The starting design is a 92-residue minibinder that rests two helices and two stretches of loop against its target, a WYL domain-containing protein from Actinomycetes. Every structure and every effect on binding described here is computed, not measured.

Target sequence: MTAPDRGDEAAAWPCRGSAVLALLASTVARFAPGGSTVEHVTATTCRLTLGAWSWPGLAGLLLTFDADLTAIEPAELRQALHALRTRITTALRPSPRLDGRSQE

Starting binder sequence: SPRKLSADQAIALLERNADVIQSGRGSALLRTPAMRRFAARSQLMQFGRYVLRQGYSKEDRRRAVAAMRKEARRFDLEGDPAVREIIEEILQ

Co-folded model of the target and the binder:
Amino acid sequence: MTAPDRGDEAAAWPCRGSAVLALLASTVARFAPGGSTVEHVTATTCRLTLGAWSWPGLAGLLLTFDADLTAIEPAELRQALHALRTRITTALRPSPRLDGRSQE
Amino acid sequence: SPRKLSADQAIALLERNADVIQSGRGSALLRTPAMRRFAARSQLMQFGRYVLRQGYSKEDRRRAVAAMRKEARRFDLEGDPAVREIIEEILQ
């Protein structure tokens, strides 16, 4: 996080979560929302902790970093990402009416 | 499910996050007024949806809307159709 003051204010949000991102901590800190924290993990990864008004909103914030996510917490955040995965999979299916008449 | 905040806690959080957005300090996503306005709009919409789901009293909903209008003026969003629509929905 580039702001100097701190206290991890993610706890004030109705949804608080974290993930390890495959990005440098310095890169993530430049774009991190206010009240988030960024912790160095390895030379090429960091942990971002942040809050949001909803679990889908929190999932979306993480996805905007456009990098691999691991160690996603808590379970509600993982569930929001799973729900999104299911919706994307459905959206990408070919239309059965155009392709699938009489197939076995 | 999201943690349940009192109306006072939710309003304080909205106001604090709006101050962070307006300051623009240290974030590449908040460098210009247009970027700050966009971020503020997103926060107002997410806050409004949160309020709609909380079952707040009519009085508390009015207080939340007053806070939303204050922040909308701050970011030149009073005329934004989506912001106006969600405010109307909260007040119904």
């Amino acid at each position: 996080m580039t702001a100097p003051d701190r206290g991890d204010e993610a706890a004030a949000w109705p949804c608080r979560g974290s993930a390890v991102l495959a990005l440098l901590a310095s890169t993530v800190a430049r774009f991190a929302p206010g009240g988030s924290t960024v912790e160095h993990v390895t030379a090429t990864t960091c942990r971002l902790t942040l809050g949001a008004w909803s679990w889908p909103g929190l999932a979306g914030l993480l996805l905007t970093f456009d990098a691999d996510l691991t160690a996603i917490e808590p379970a509600e955040l993982r569930q929001a990402l799973h729900a999104l995965r299911t919706r994307i999979t459905t959206a990408l299916r070919p239309s059965p009416r155009l392709d699938g008449r009489s197939q076995e | 499910s999201p943690r349940k905040l009192s109306a006072d806690q939710a309003i304080a959080l909205l106001e604090r996050n709006a101050d962070v957005i307006q300051s623009g300090r240290g974030s590449a996503l908040l460098r210009t007024p247009a970027m700050r306005r966009f971020a503020a709009r997103s926060q107002l919409m997410q806050f409004g949806r949160y309020v709609l789901r909380q079952g707040y009293s009519k009085e508390d909903r009015r207080r939340a809307v007053a806070a939303m209008r204050k922040e909308a003026r701050r970011f030149d969003l009073e005329g934004d159709p989506a912001v106006r629509e969600i405010i109307e929905e909260i007040l119904q």

The binder's opening loop lies over target Pro14, with Arg3 hydrogen bonding to the nearby target backbone. Ala10 and Leu13 from the binder's first helix join Gln43, Gln46, Phe47 and Tyr50 from its second around target Trp53. Between those helices, binder Ala28 and Leu29 meet target Phe31.

## Leu29 to Phe with Gln43 to Phe

Binder Leu29 rests on target Phe31, and binder Gln43 hydrogen bonds to target Trp53. What is your verdict on changing both to Phe: tighter, looser or the same?

Much looser than the start, by prediction. Phe29 still meets Phe31, while Phe43 lies against target Trp13 and Trp53 without the hydrogen bond. Losing that bond may contribute, but the two mutations cannot be judged separately.

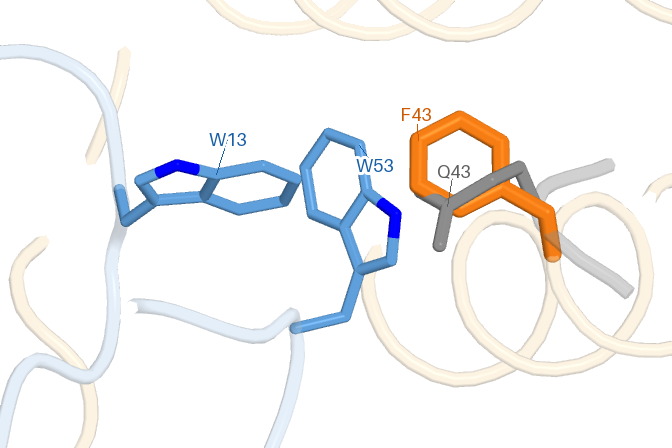
Binder Gln43 to Phe, with the old side chain gray, the new one orange, and target Trp13 and Trp53 blue. Here and below, any dashes link polar atoms that lie close in one sampled model; some don't hold up in repeat predictions, and the text doesn't count them.

## Ala39 to Trp

Ala39, in the binder's second helix, has no lasting contact with the target. Does Ala39 to Trp leave binding unchanged?

No, predicted binding goes down. The new ring reaches target Leu61, but accommodating so much bulk may cost more than that contact returns.

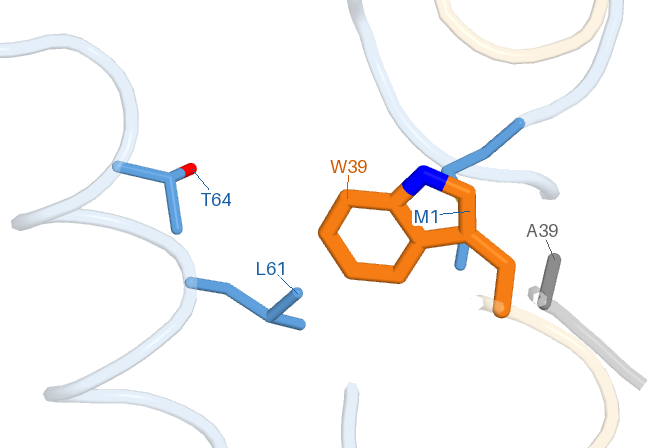
Binder Ala39 to Trp, with target Met1, Leu61 and Thr64.

## Gln43 to Trp

Return to binder Gln43 and its hydrogen bond to target Trp53. Will the target be bound less tightly after Gln43 to Trp?

Yes, less tightly in the model, so the starting design remains the running best. Trp43 touches target Trp13, Ala52, Trp53 and Leu61 but gives up the hydrogen bond. Touching more is not the same as fitting better, and a large aromatic ring seems ill suited here.

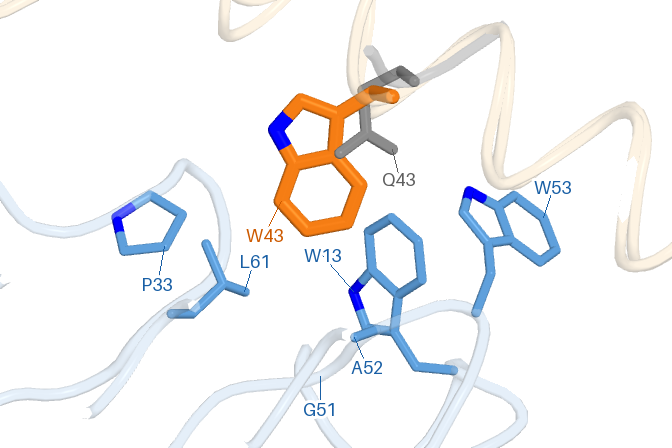
Binder Gln43 to Trp, with target residues including Trp13, Ala52, Trp53 and Leu61.

## Val20 to Tyr with Gln46 to Glu

Binder Val20 only grazes target Gly34, and binder Gln46 lies against target Trp53. Does a mutant carrying Val20 to Tyr and Gln46 to Glu hold the target more tightly?

Seemingly yes: predicted binding improves, and both mutations enter the running best. Tyr20 covers target Pro33 and Gly34 and hydrogen bonds to the backbone of target Ala32. Glu46 stays against Trp53 and adds a hydrogen bond to target Ser54. Either or both could account for the gain.

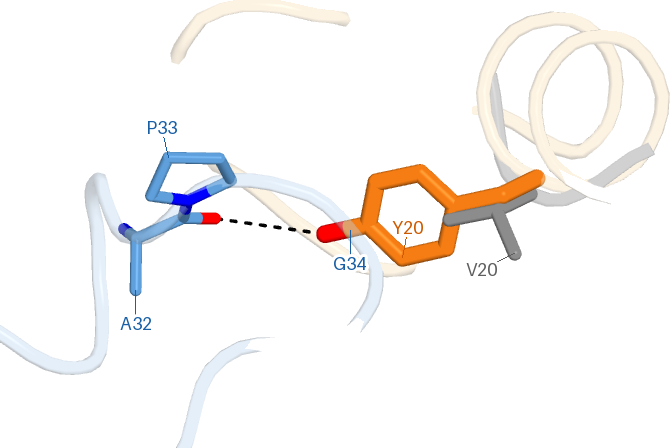
Binder Val20 to Tyr, with target Ala32, Pro33 and Gly34.

## Leu5 to Met with Glu46 to Lys

Binder Leu5 sits on target Pro14, while binder Glu46 engages target Trp53 and Ser54. What is your call on Leu5 to Met with Glu46 to Lys: keep, cut or indifferent?

Cut, because computed binding worsens greatly. Met5 and Lys46 still touch Pro14 and Trp53 respectively, but the Ser54 bond is gone. Other contacts shift too: new hydrogen bonds form elsewhere, while binder Arg3 loses its bond to target Ala11. The charge reversal is a plausible culprit, though it is not tested alone.

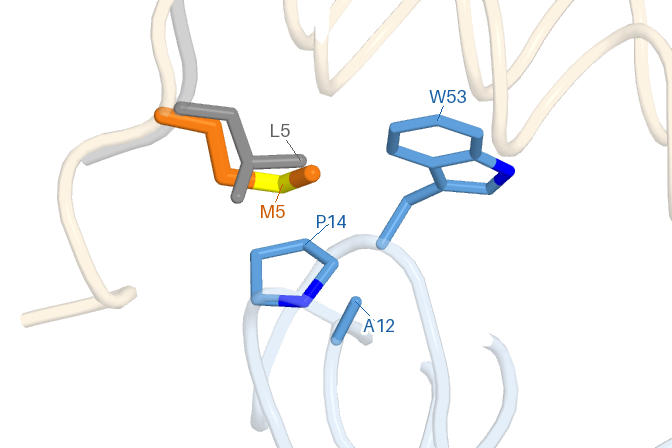
Binder Leu5 to Met, with target Ala12, Pro14 and Trp53.

## Glu46 to Ile

Binder Glu46 offers target Trp53 a surface to lean on and target Ser54 a polar partner. Is binding tighter, looser or the same after Glu46 to Ile?

Far looser, the prediction says. Ile46 keeps the Trp53 contact, but its hydrocarbon side chain cannot hydrogen bond to Ser54. That suggests the polar tip of Glu matters.

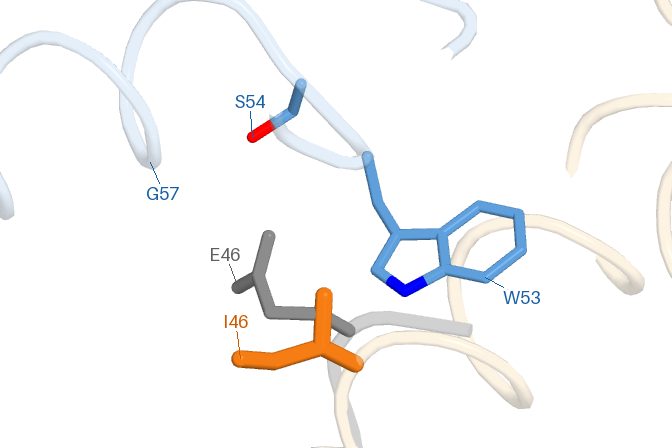
Binder Glu46 to Ile, with target Trp53, Ser54 and Gly57.

## Tyr50 to Val

Tyr50, on the binder's second helix, spans target Pro14 and Trp53. Does binding stay as it is after Tyr50 to Val?

No, modelled binding drops sharply. Val50 reaches only Trp53, and binder Ala10 loses its own contact with that residue. A short, branched side chain apparently cannot bridge the two target loops as the ring does.

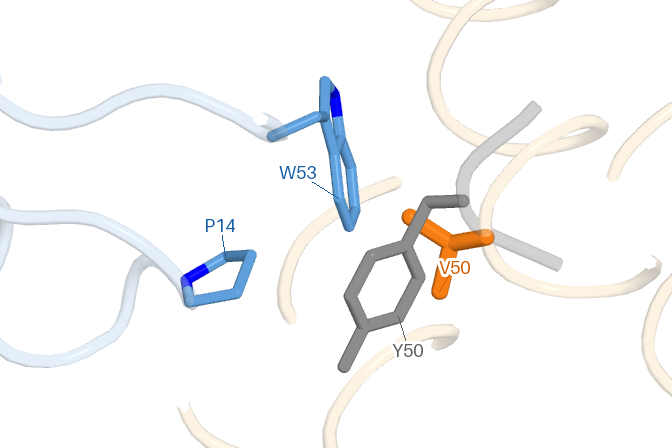
Binder Tyr50 to Val, with target Pro14 and Trp53.

## Leu13 to Met

Leu13, on the binder's first helix, nestles among target Ala12, Trp13 and Trp53. Will the target be held less tightly after Leu13 to Met?

Yes, binding is predicted to weaken. Met13 keeps those neighbours and adds target Ala11. Meanwhile binder Arg3 loses its hydrogen bond to the Ala11 backbone, and binder Arg53 gains one to the backbone of target Trp53. The longer, more flexible Met may unsettle the opening loop, though the contacts give no clear answer.

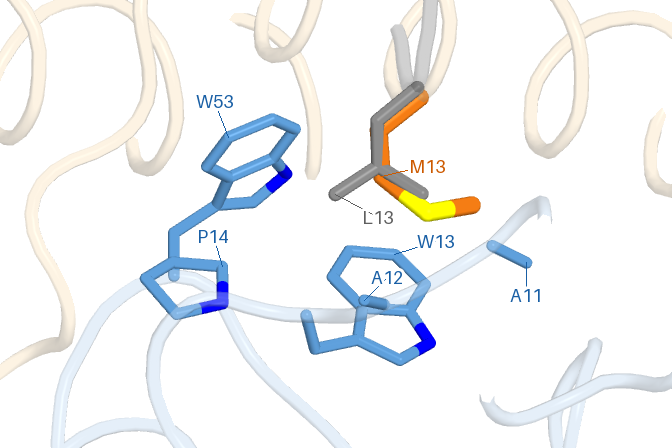
Binder Leu13 to Met, with target Ala11, Ala12, Trp13, Pro14 and Trp53.

## Gln43 to Met with Glu46 to Leu

In the running best, Gln43 only brushes target Trp13 and Trp53, while Glu46 meets target Trp53 and Ser54. Does the mutant with Gln43 to Met and Glu46 to Leu hold on more tightly?

Seemingly not; its predicted grip loosens greatly. Met43 hardly reaches Trp53, and Leu46 rests against that ring without bonding to Ser54. A salt bridge appears between binder Arg16 and target Glu9, but apparently cannot compensate. The missing Ser54 bond is probably part of the cost.

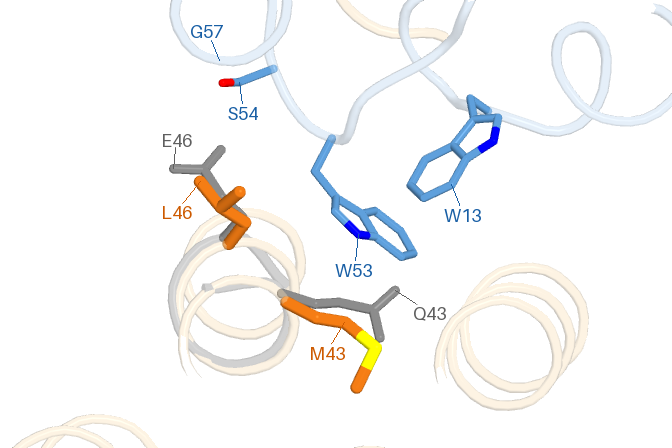
Binder Gln43 to Met and Glu46 to Leu, with target Trp13, Trp53, Ser54 and Gly57.

## Tyr20 to Thr

Binder Tyr20 lies over target Pro33 and Gly34 and bonds to the backbone of target Ala32. Would you keep Tyr20 to Thr, cut it, or be indifferent?

Cut it, as predicted binding worsens. Thr20 merely skims target Met1 and Gly34, although binder Arg53 gains a bond to the backbone of target Trp53. Thr has a hydroxyl too, but probably lacks the reach and flat surface this target loop calls for.

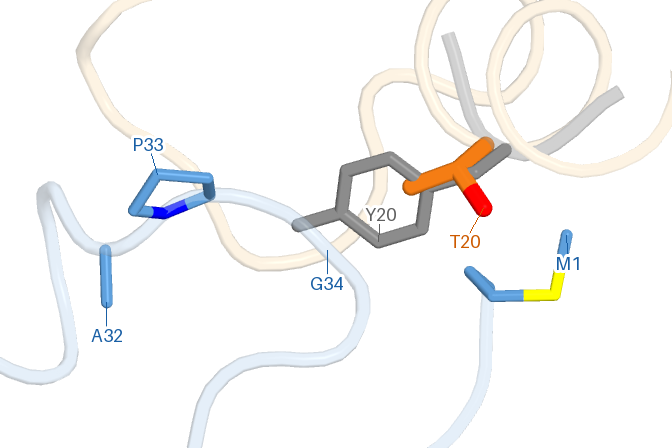
Binder Tyr20 to Thr, with target Met1, Ala32, Pro33 and Gly34.

## Ala28 to Pro with Arg53 to Glu

Binder Ala28 touches target Phe31 and shares a backbone hydrogen bond with target Arg30, while binder Arg53 just grazes target Trp53 and Ser54. What is your verdict on Ala28 to Pro with Arg53 to Glu: tighter, looser or the same?

About the same in the model, and the running best stands. Pro28 keeps the Phe31 contact but has no backbone NH to donate, and the Arg30 bond disappears. Glu53 makes no lasting contact. Binder Tyr20 gains a bond to the backbone of target Gly34 as binder Pro2 leaves target Trp55, so gains and losses may cancel.

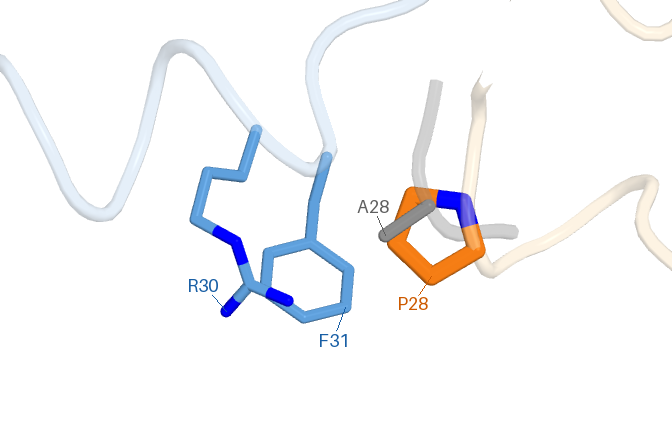
Binder Ala28 to Pro, with target Arg30 and Phe31.

## Tyr20 to Glu

Consider again binder Tyr20, stretched along target Ala32, Pro33 and Gly34. Does Tyr20 to Glu leave binding unchanged?

No, computed binding falls. Glu20 makes only glancing contact with Gly34, and some added packing of binder Arg3 against target Ala12 does not make up for it. As with Thr, polarity alone seems a poor substitute for a ring that covers the loop and delivers a hydroxyl to its backbone.

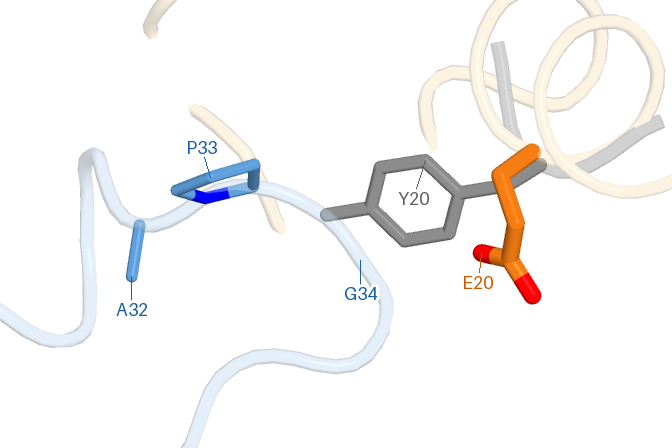
Binder Tyr20 to Glu, with target Ala32, Pro33 and Gly34.

## Phe47 to Leu

Phe47, in the binder's second helix, presses against target Trp53. Will the target be bound less tightly after Phe47 to Leu?

No, about equally tightly by prediction, and the running best retains Phe. Leu47 also contacts Trp53, which suggests that hydrophobic surface is enough here, aromatic or not.

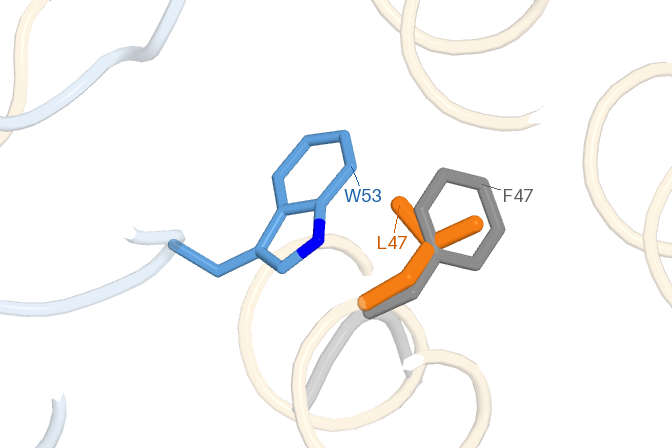
Binder Phe47 to Leu, with target Trp53.

## Arg16 to Lys with Tyr50 to His

Arg16, on the binder's first helix, lightly touches target Glu9 and Ala12, and binder Tyr50 bridges target Pro14 and Trp53. Does the mutant with Arg16 to Lys and Tyr50 to His grip more tightly?

Seemingly not; its modelled hold weakens. Lys16 brushes Glu9, His50 keeps both partners, and binder Arg53 gains a bond to the backbone of target Trp53. These contacts do not explain the loss. The smaller, more polar His may pack less well, but Lys16 could also contribute.

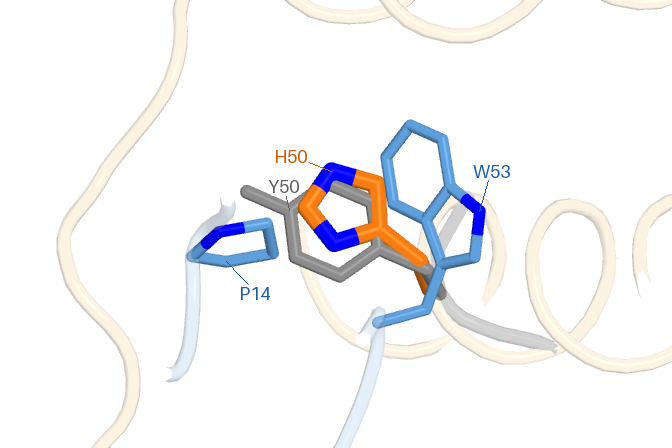
Binder Tyr50 to His, with target Pro14 and Trp53.

## Glu46 to Leu

Binder Glu46 still leans on target Trp53 and bonds to target Ser54. What is your call on Glu46 to Leu alone: keep, cut or indifferent?

Cut, since binding is expected to worsen. Like Lys and Ile, Leu keeps the Trp53 contact and loses the Ser54 bond, which points to that bond as the common cause. The drop is smaller than when Gln43 to Met comes along, so Met43 probably adds a cost in that pair.

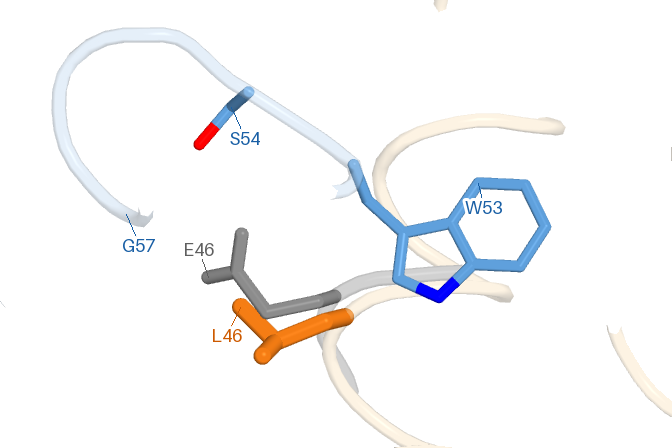
Binder Glu46 to Leu, with target Trp53, Ser54 and Gly57.

## Leu29 to Arg

Leu29, in the loop between the binder's interface helices, rests on target Phe31. Does Leu29 to Arg make binding tighter, looser or the same?

Tighter, by prediction, and this mutant becomes the running best. Arg29 still lies against Phe31, and now hydrogen bonds to that residue's backbone and to target Thr64. Its hydrocarbon stem likely does the work of Leu while its guanidinium tip reaches polar partners.

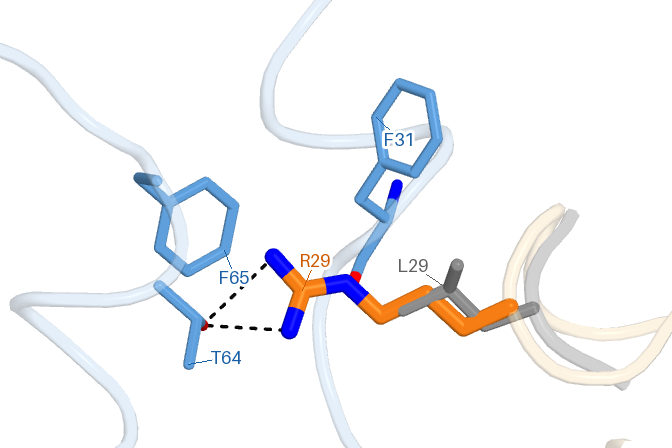
Binder Leu29 to Arg, with target Phe31, Thr64 and Phe65.

## What the target wants

The best design overall carries Val20 to Tyr, Leu29 to Arg and Gln46 to Glu. It is predicted to bind far better than the start, with a confidently modelled interface.

Final binder sequence: SPRKLSADQAIALLERNADYIQSGRGSARLRTPAMRRFAARSQLMEFGRYVLRQGYSKEDRRRAVAAMRKEARRFDLEGDPAVREIIEEILQ

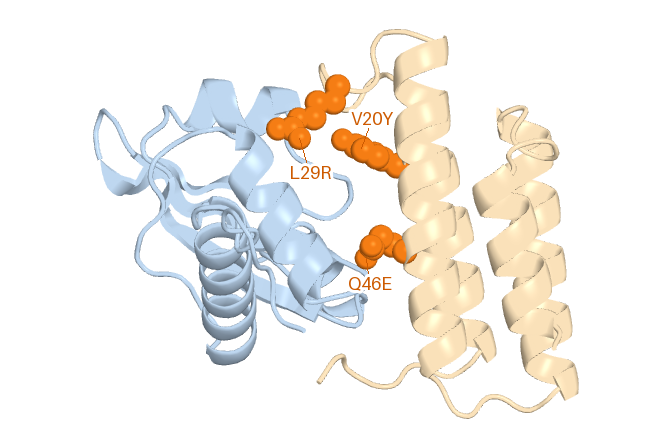
The whole final complex, with the target pale blue, the binder pale orange, and side chains that differ from the start as orange spheres.

The predictions favor a snug hydrophobic core around target Trp13, Pro14 and Trp53. On the binder, that means Leu over Met at position 13, the broad ring of Tyr at 50, and either Phe or Leu at 47, with the opening loop lying along target Pro14.

Around that core, they favor binder side chains that both pack and hydrogen bond: Tyr20 at target Ala32 to Gly34, Arg29 at target Phe31 and Thr64, and Glu46 at target Trp53 and Ser54. They argue against smaller side chains at binder positions 20 and 50, against replacements at 46 that give up the Ser54 bond, and against bulky aromatics at 39 or 43, even when these add contacts.